# Designing an antibody Fv against a parabasalid nitroreductase family protein

## The starting design and how it sat

The target was a nitroreductase family protein from Parabasalia, and the binder was an antibody Fv with one heavy and one light variable domain. Nothing described here was made or tested in a laboratory: the structures were computed, and every statement about binding is a prediction.

Target sequence: MDVLLKRRSVRMFDPNFNIPREDLEKIMTAAQNYPCSYGRQEVDFVVCTNKELLQNLSDQLHHNIPEFEHYLDNRIAELHVKQTIWCDATCVVFLVSNKTKNFHADSKEMNMGEAGMSVIAAAEALGYNTLPVLMPANPAASEFTAKALNIPKEDLGLSIALGKALPEWKDHLQEKEIKSNVKYIE

Starting design, heavy and light chains: VH: EVQLQQSGPELVKPGASVKISCKASGYTFDGSSTNWVKQSHGKSLEWIGDILPFEDIISYNQKFKARATLTVDKSSSTAYMELRSLTSEDSAVYYCVKKYYNFKGGYVFDVWGTGTTVTVSS VL: DIVMTQSPASLAVSLGQRATISCRASKSVEYDRFNFLHWYQQKPGQPPKLLIYLGSNLESGVPVRFSGSGSGTDFTLNIHPVEEEDVATYYCQHVLRPPKTFGSGTKLEIK

Co-folded model of the target and the binder:
């Protein structure tokens, strides 16, 4: 219950914190059980812990997505991050569609969301922090992501930054505003 | 041209609270931060805190953290600073500042409000 | 907290001469290729106005007779040639991390 109620996206990760491989394997084993239609598991996962690759890709994306470039500049200026796409996170999980399982129906985005939330829940349950990021699949720059990962750009989707928040991050949080409504029909 | 209009002067008793408003007029960048700055007697400048572009990101100077609350009302494009448990040392001019960096353009959007004078009388 | 020490507290300069204002940070305000320090001008009865951002970058619309230099912990604002309209108080501020503290100010007067 606490994972779902208390989780907040993190935008100040510790650039020197590395998630132990054993814990990454536990996270991914749990995430592979995401709900999907007919058990086809139409989303695959690419786990990247190569900091140099992540930094180089972040720099390419930063300067090649015009609608977000200024926001990313202000991540440097205001948040003091060096790797702007994933806010200095040292691990990124990329969600990738699996074409061999007919992952081209109108449920693709739903399956990506379900798989993404499974990664988030598993990581947060082990005490790690997360940030979902769509920018690596943005049509303006998805070729850079595709080349860096050796994956067709049409298969790219959501990415999840994983790591530990800097200690001071909690001091920057505001109370979350709930805008959605719940209606009961009895 | 962007202007930041602040609420008018406040005369308050020790121990009271004030809530200062800051409303942008004209064009503003959605991603701009709102900073709050105290100036005592036209000399000392003290940074109180800021709200960054992502609404979930707020920072306080620890000196003010227990007594200050920064908020933004998106529907009216108005930022607020509440300062509680006032003493005579809180008598000052308070500024809001909107800031946005444009590295490619080679400038900083850095606009100060008109200032709000707070006087705490015994 | 990073303490900003500004000197001198006041400065009297003849028209056309050079004014030099110093700002020292107790810890480096440089991170990755940026110096997170700004210079402001404040004339009486007005809010501060940004002159120099990130150590040495001249803000749009600010005259070229203003310049900023330095890195890490030691920064300088230069005004040359000084003009009558430059009578003001000048502040440095670091913006590296909270609290984003100001120097105590330097009042410039015409001799």
């Amino acid at each position: 219950m606490d994972v779902l109620l208390k989780r907040r996206s993190v935008r100040m990760f510790d650039p020197n914190f590395n998630i132990p491989r054993e814990d990454l394997e536990k996270i991914m084993t749990a995430a592979q059980n995401y709900p999907c239609s007919y058990g086809r598991q139409e989303v695959d996962f690419v786990v990247c812990t190569n900091k140099e690759l992540l930094q180089n890709l972040s720099d390419q994306l930063h300067h090649n997505i015009p609608e977000f470039e200024h926001y990313l500049d202000n991540r440097i200026a205001e948040l003091h991050v060096k790797q702007t796409i994933w806010c200095d996170a040292t691990c990124v999980v990329f969600l990738v569609s699996n074409k061999t399982k007919n992952f081209h129906a109108d449920s693709k985005e739903m399956n990506m969301g379900e798989a993404g939330m499974s990664v988030i829940a598993a990581a947060e349950a082990l005490g790690y922090n997360t940030l979902p990021v769509l920018m690596p699949a943005n049509p303006a720059a998805s070729e850079f992501t595709a080349k860096a990962l050796n994956i067709p750009k049409e298969d790219l989707g959501l990415s999840i930054a994983l790591g530990k928040a800097l200690p001071e991050w909690k001091d920057h949080l505001q109370e979350k505003e709930i805008k959605s409504n719940v209606k009961y029909i009895e | 041209e962007v202007q930041l209009q602040q609420s008018g002067p406040e005369l308050v008793k020790p121990g009271a609270s004030v809530k200062i408003s800051c409303k942008a007029s004209g064009y503003t960048f959605d991603g701009s931060s709102t900073n709050w700055v105290k100036q005592s007697h036209g000399k000392s400048l003290e940074w109180i805190g800021d709200i960054l572009p992502f609404e979930d990101i707020i920072s306080y100077n620890q000196k003010f953290k227990a007594r200050a609350t920064l908020t933004v009302d998106k529907s009216s494009s108005t930022a607020y600073m509440e300062l509680r448990s006032l003493t005579s040392e809180d008598s000052a001019v308070y500024y809001c500042v909107k800031k946005y960096y444009n590295f490619k353009g080679g400038y900083v959007f850095d606009v100060w409000g008109t200032g709000t004078t707070v006087t705490v009388s015994s | 907290d990073i303490v900003m020490t500004q000197s001198p507290a006041s400065l009297a300069v003849s028209l056309g001469q050079r004014a030099t204002i110093s700002c020292r940070a107790s810890k480096s305000v440089e991170y990755d290729r940026f110096n997170f320090l700004h210079w402001y001008q404040q004339k009486p009865g007005q809010p501060p106005k940004l002159l120099i951002y990130l150590g040495s970058n001249l803000e749009s619309g600010v005259p070229v007779r203003f310049s900023g230099s330095g890195s890490g912990t030691d920064f300088t604002l230069n005004i040359h040639p000084v003009e009558e309209e430059d009578v003001a108080t000048y502040y440095c501020q670091h913006v590296l991390r909270p609290p984003k503290t100001f120097g105590s100010g330097t009042k410039l007067e015409i001799k």

Residues are numbered sequentially along each chain, not by an antibody scheme.

The starting design was modelled against a largely helical face of the target. In CDR-H2, heavy Ile57 lay against the target's Leu79, Trp169 and His172, while heavy Leu52 covered Glu78 and heavy Phe54 covered Arg75. In CDR-H3, heavy Tyr101 and Phe103 rested on the helix around the target's Asp73 to Ala77. The light chain placed Tyr31, Phe36 and Leu96 around the target's His80, and its Lys100 formed a salt bridge with Glu78. One feature looked awkward: heavy Asp50 sat close to Glu78, which carries the same charge.

Each mutant was built on the baseline, meaning the best design so far. A mutant predicted to bind better became the new baseline; any other was set aside.

## The two flanks: CDR-H2 and CDR-L1

Incorporating heavy Ser59His and light Tyr31Trp was predicted to boost affinity, and the pair became the baseline. In CDR-H2, heavy Ser59 had hydrogen-bonded to the target's His172; His59 stacked against that residue instead. In CDR-L1, light Tyr31 had touched only His80, whereas Trp31 also reached Ile76, Val81 and Lys82. The larger aromatic surface of tryptophan probably contributed, though the two substitutions were not separated.

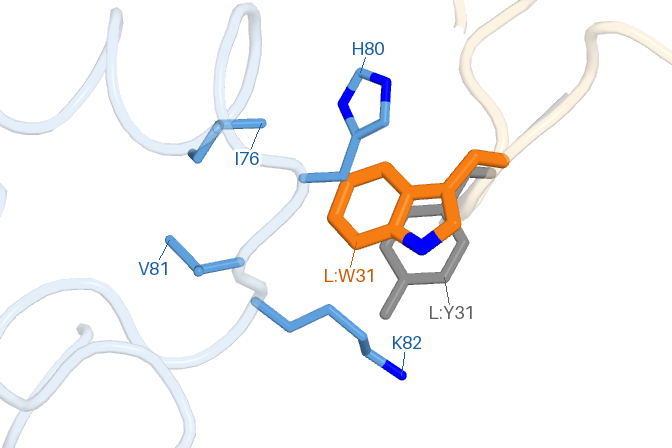
Light Tyr31Trp, with the old side chain in gray, the new one in orange and the target's Ile76, His80, Val81 and Lys82 in blue. Here and below, any dashes link polar atoms that lie close in one sampled model; the description keeps to bonds found in a majority of the models.

Heavy Ser33Thr and Glu55Asp were evaluated together, and the resulting mutant was predicted to be a tighter binder than the baseline, which it replaced. In CDR-H2, Asp55 kept the salt bridges that Glu55 had made with the target's Arg11 and Arg75, but its packing moved from Arg75 to Arg11. In CDR-H1, residue 33 made only a faint contact before and after, first with Glu78 and then with Asn74. Keeping the negative charge presumably mattered, but these contacts do not explain the gain.

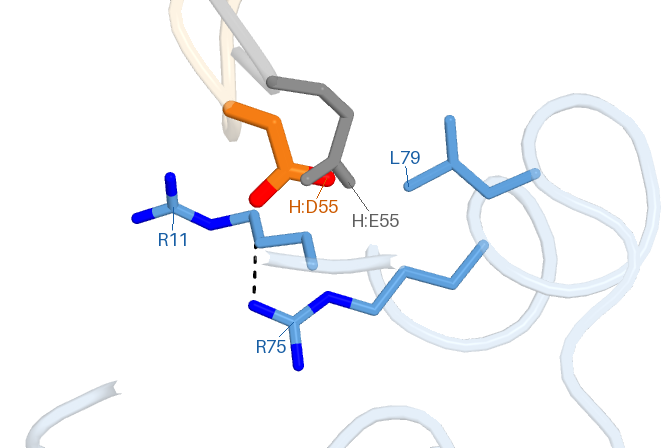
Heavy Glu55Asp beside the target's Arg11, Arg75 and Leu79.

## The heavy-chain centre: CDR-H2 and CDR-H3

The combined heavy Leu52Asp, Tyr101Glu and Phe103Ile change seemed to hurt badly, according to the prediction, and the baseline stood. In that baseline, Leu52 covered the target's Glu78, Tyr101 lay on Ala77, and Phe103 packed on Asp73, Ile76 and Ala77. The mutant had no reliably modelled pose, so its new contacts are unknown. A likely problem was the addition of negative charge near Glu78, though the three effects cannot be divided.

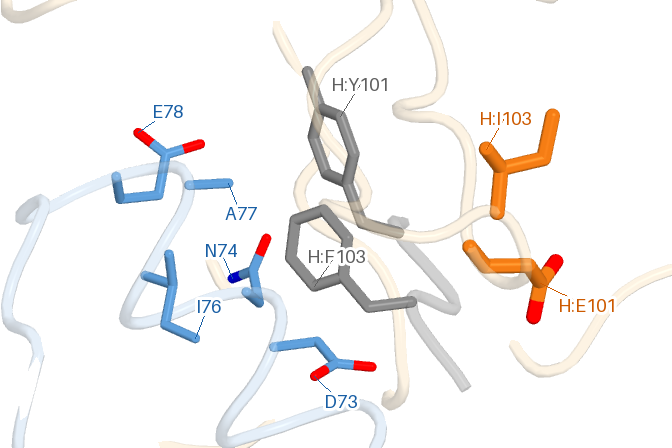
Heavy Tyr101Glu and Phe103Ile near the target's Asp73, Asn74, Ile76, Ala77 and Glu78.

Incorporating heavy Asp55Trp was predicted to reduce affinity severely, and it was not kept. This was a single substitution, so the drop belongs to position 55. The baseline's Asp55 made salt bridges with the target's Arg11 and Arg75; tryptophan is bulky and carries no charge to answer them. The modelled complex was too uncertain to show where Trp55 would go.

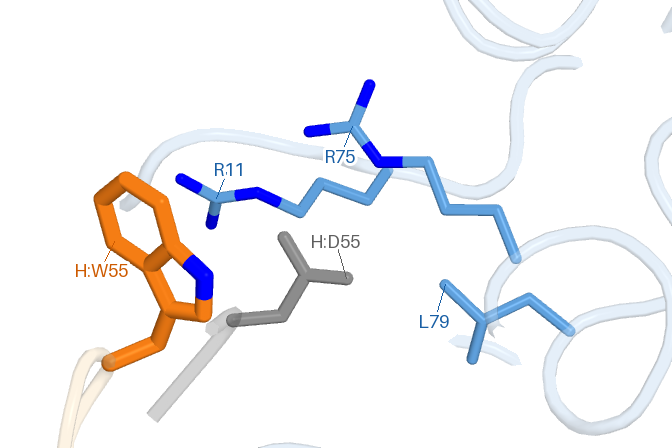
Heavy Asp55Trp, laid onto the earlier design's pose, with the target's Arg11, Arg75 and Leu79.

Heavy Asp55Asn and Tyr101Arg were evaluated as a pair, and the mutant was predicted to be a far looser binder than the baseline, which remained in place. Asparagine is close to aspartate in size but neutral, so the loss of charge opposite the target's two arginines is a plausible cause. Tyr101Arg also replaced the aromatic ring resting on Ala77. With no dependable pose, the two contributions stay tangled.

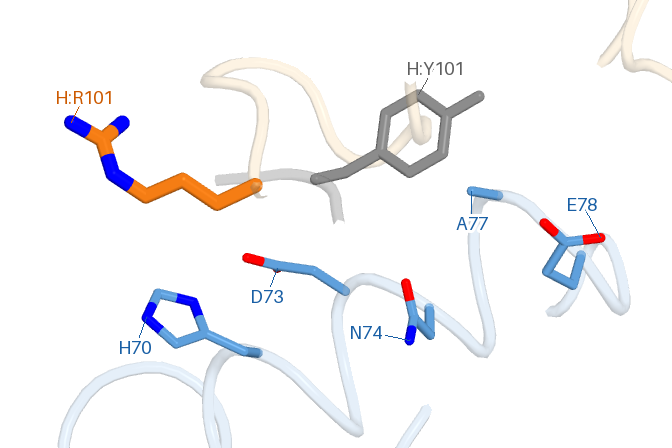
Heavy Tyr101Arg, laid onto the earlier design's pose, with the target's His70, Asp73, Asn74, Ala77 and Glu78.

The change combining heavy Leu52Gly, heavy Tyr101Phe and light Trp31Ile seemed to hurt a great deal in the prediction, so the baseline was retained. Glycine removed the side chain that had covered the target's Glu78, and isoleucine replaced the broad ring that had spanned Ile76 to Lys82. Lost contact surface is the likeliest reason. Tyr101Phe was the mildest of the three changes, but its own effect cannot be read from this mutant, whose pose was unreliable.

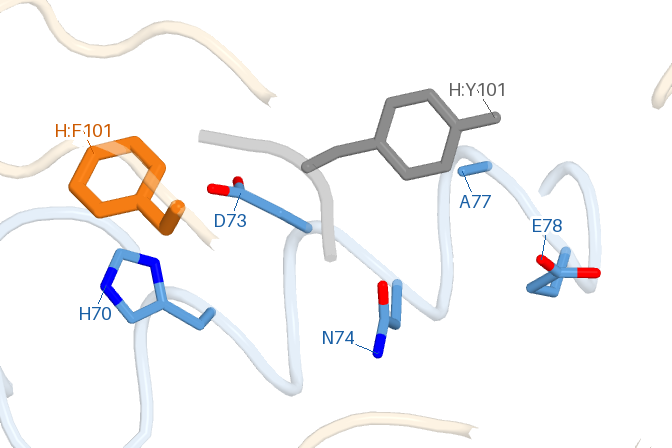
Heavy Tyr101Phe, laid onto the earlier design's pose, near the target's His70, Asp73, Asn74, Ala77 and Glu78.

## The rim: CDR-H2, CDR-H3 and CDR-L3

Incorporating heavy Ile58Thr and Phe103Tyr was predicted to reduce affinity, and neither was carried forward. In CDR-H2, Ile58 had packed on the target's Gln174; Thr58 offered a backbone hydrogen bond to it instead. In CDR-H3, Tyr103 kept its backbone hydrogen bond to Asp73 and its packing on Asp73 and Ile76, gained His63 and lost Ala77. Less hydrophobic contact may account for the drop, but the contacts were largely traded rather than lost.

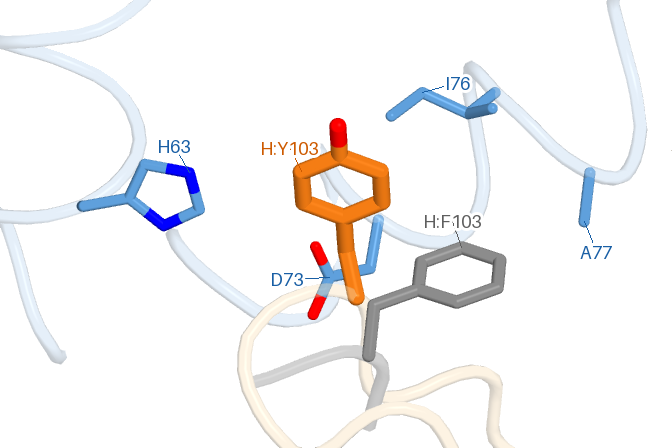
Heavy Phe103Tyr with the target's His63, Asp73, Ile76 and Ala77.

Heavy Asn102Thr and light Leu96Trp were evaluated together, and the mutant was predicted to be a looser binder than the baseline, which was kept. In CDR-H3, Thr102 added a faint touch on the target's His70 to the existing one on Asp73. In CDR-L3, Trp96 preserved both the backbone hydrogen bond to His80 and the packing on it. The contacts do not explain the loss.

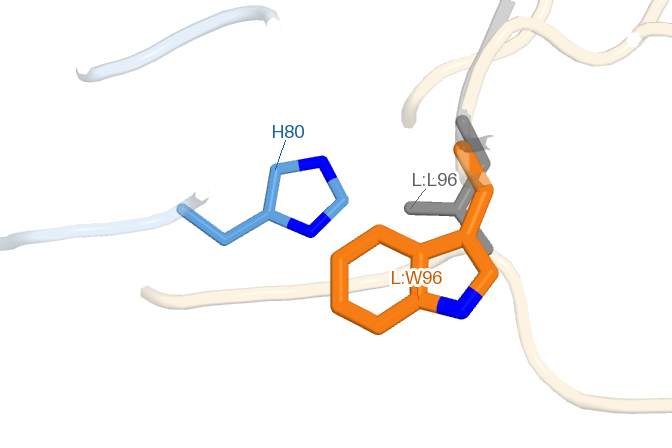
Light Leu96Trp beside the target's His80.

The paired heavy Ile57Val and light Leu96Phe change seemed to hurt severely, by prediction, and was dropped. Here the binder shifted on the target. Heavy Val57 lost Leu79 and Trp169 and only grazed Gln174, while light Phe96 exchanged His80 for Lys170. Elsewhere, light Trp31 gave up Ile76 and light Asp32 gave up Lys82. Valine's smaller side chain may have filled the CDR-H2 contact poorly, but either substitution could have triggered the shift.

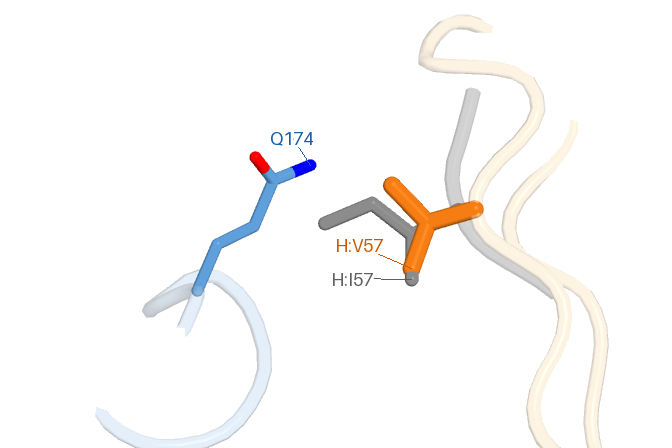
Heavy Ile57Val, with the old binder laid onto the new pose, and the target's Gln174.

## Charge and bulk across CDR-H1, CDR-H2, CDR-H3 and CDR-L1

Incorporating heavy Gly31Glu and Asp55Asn was predicted to reduce affinity sharply, leaving the baseline unchanged. Gly31, in CDR-H1, had made only slight contact with the target's Tyr71 and Asn74, whereas Asp55 held the salt bridges with Arg11 and Arg75. Loss of that charge is the more obvious suspect, but Gly31Glu was never tried alone and the pose was unreliable.

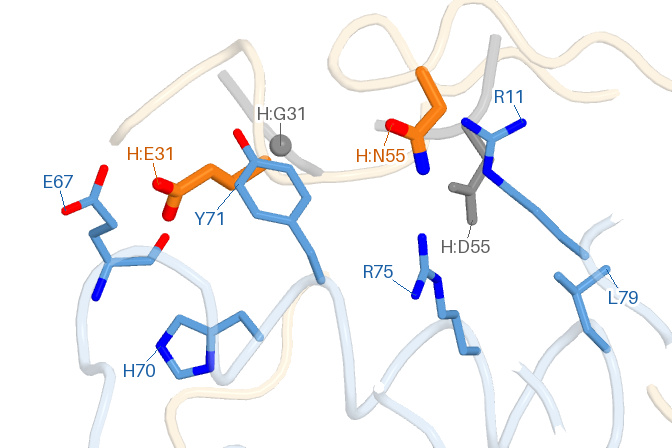
Heavy Asp55Asn and Gly31Glu, laid onto the earlier design's pose, with the target's Arg11, Glu67, His70, Tyr71, Arg75 and Leu79.

Heavy Ile57Tyr, Tyr101Lys and Phe103Tyr were evaluated as a set, and the mutant was predicted to be a far looser binder than the baseline, which stayed. Ile57 had packed on the target's Leu79 and Trp169, and Tyr101 on Ala77. Swapping an aromatic ring for a charged lysine beside Ala77 may have been costly, but no dependable pose was available to test that reading.

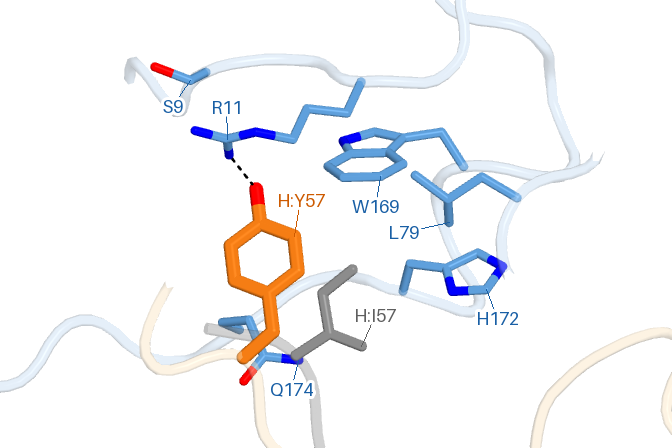
Heavy Ile57Tyr near the target's Ser9, Arg11, Leu79, Trp169, His172 and Gln174.

The heavy Ile57Lys, light Trp31Tyr and light Phe36Thr change seemed to hurt greatly in the prediction, and none of it was retained. Lysine brought charge to a position that had packed on the target's Leu79 and Trp169, a probable mismatch. In CDR-L1, Trp31 gave way to a smaller ring, and Phe36 lost the ring that had covered Ala77. The pose was again uncertain, and the blame cannot be apportioned.

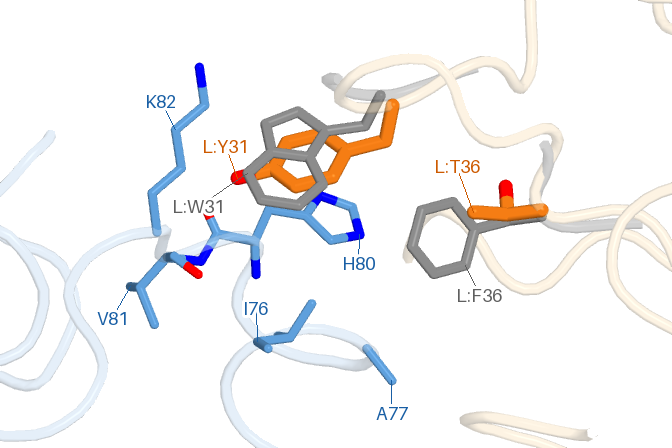
Light Trp31Tyr and Phe36Thr, laid onto the earlier design's pose, with the target's Ile76, Ala77, His80, Val81 and Lys82.

## The base of CDR-H3 and the light-chain salt bridge

Incorporating heavy Lys99Thr was predicted to boost affinity, and this single substitution entered the baseline. Lys99 had no lasting contact with the target, and Thr99 only brushed Asn74. The gains appeared nearby: heavy Thr33 now hydrogen-bonded to and packed on the target's Glu78, and heavy Phe54 reached Met135. The smaller, uncharged side chain may have let neighbouring loops settle better, an indirect effect.

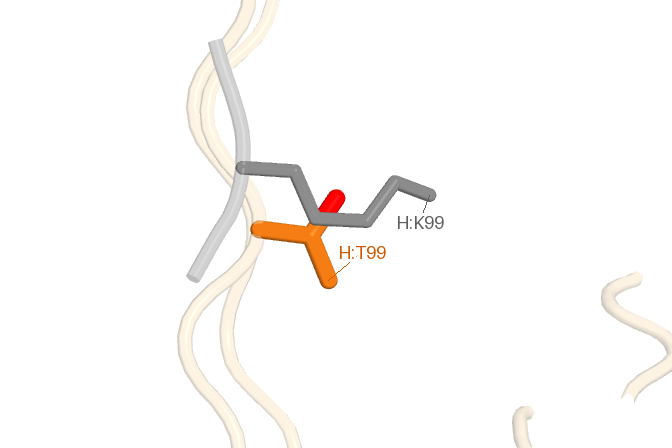
Heavy Lys99Thr, with no target residue close enough to be drawn.

Light Asp32Leu was evaluated alone, and the mutant was predicted to be a looser binder than the baseline, which was kept. In CDR-L1, Asp32 had both packed on the target's Lys82 and formed a salt bridge with it. Leu32 kept the packing, but being uncharged it could not keep the salt bridge, the likely reason for the loss. Heavy Phe54 also lost Met135.

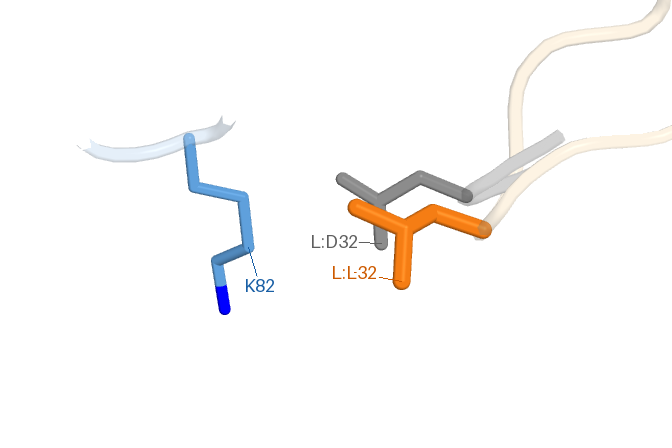
Light Asp32Leu beside the target's Lys82.

The heavy Asp55Pro and light Phe36Leu change seemed to hurt badly, again by prediction, and was discarded. By this stage Asp55 also made a backbone hydrogen bond to the target's Arg11 and packed on Leu79, besides its two salt bridges. Proline cannot supply the negative charge, which probably weighed heavily. Phe36Leu also removed a ring that had lain on Ala77 and His80, and no reliable pose separated the two.

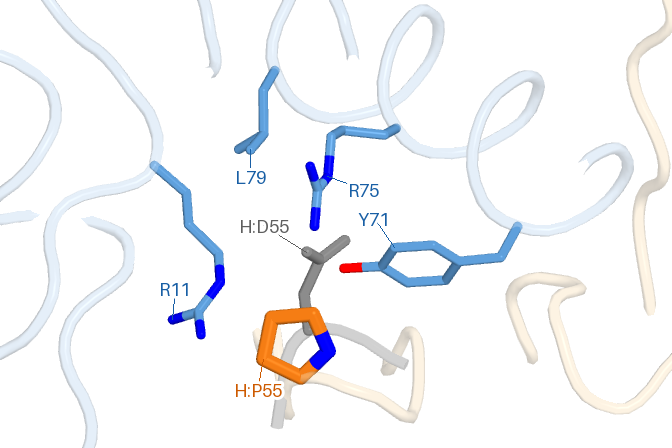
Heavy Asp55Pro near the target's Arg11, Tyr71, Arg75 and Leu79.

## CDR-H1, CDR-H2 and CDR-L3 together

Incorporating heavy Ser32Met, heavy Ile57Leu and light Leu96Tyr was predicted to boost affinity, and the mutant became the baseline. In CDR-H1, Ser32 had barely met the target's His70 and Asn74; Met32 packed on both and on Tyr71. Leu57 and Tyr96 kept the contacts of the residues they replaced. Heavy Phe54 additionally reached Leu72, and light Arg97 formed a salt bridge with Asp171. Methionine's larger hydrophobic surface probably helped, but the three substitutions were not isolated.

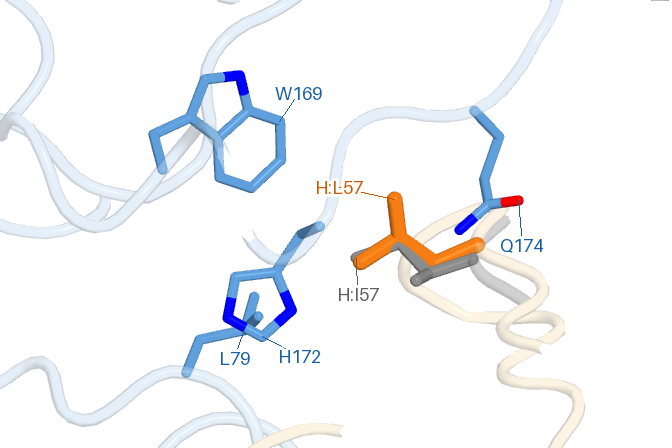
Heavy Ile57Leu with the target's Leu79, Trp169, His172 and Gln174.

## What this target wants from a binder

That last mutant was the best design overall, predicted to bind far better than the starting one. It combined heavy Ser32Met, Ser33Thr, Glu55Asp, Ile57Leu, Ser59His and Lys99Thr with light Tyr31Trp and Leu96Tyr.

Final design, heavy and light chains: VH: EVQLQQSGPELVKPGASVKISCKASGYTFDGMTTNWVKQSHGKSLEWIGDILPFDDLIHYNQKFKARATLTVDKSSSTAYMELRSLTSEDSAVYYCVKTYYNFKGGYVFDVWGTGTTVTVSS VL: DIVMTQSPASLAVSLGQRATISCRASKSVEWDRFNFLHWYQQKPGQPPKLLIYLGSNLESGVPVRFSGSGSGTDFTLNIHPVEEEDVATYYCQHVYRPPKTFGSGTKLEIK

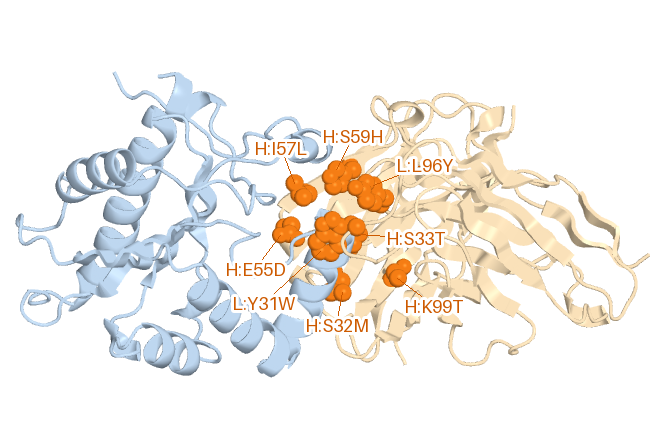
The whole final complex, with the target in pale blue, the binder in pale orange and the side chains that differ from the start as orange spheres.

The predictions favored an acid at heavy 55, facing the target's Arg11 and Arg75. Aspartate was the choice carried forward, and every mutant with a neutral residue there fell far behind, including tryptophan on its own. Light Asp32 played a similar part opposite Lys82, where leucine alone cost affinity.

Between these charged points, the predictions favored hydrophobic and aromatic cover. Heavy 57 suited leucine or isoleucine against Leu79 and Trp169; valine, tyrosine and lysine appeared only in losing combinations. Leucine at heavy 52, tyrosine at heavy 101, and phenylalanine at heavy 103 and light 36 are best left alone, since every mutant that altered them lost ground, though always alongside other substitutions. Tryptophan at light 31 and methionine at heavy 32 offered broad contact, with the same caution about shared credit.

Light 96 is less settled: tyrosine came with a gain, phenylalanine and tryptophan with losses, and none was tested alone. Heavy Lys99Thr, by contrast, helped by itself, a reminder that a residue with little direct contact can still matter. Heavy Asp50 remained near the like-charged Glu78 and was never varied, so it is an open question for further work.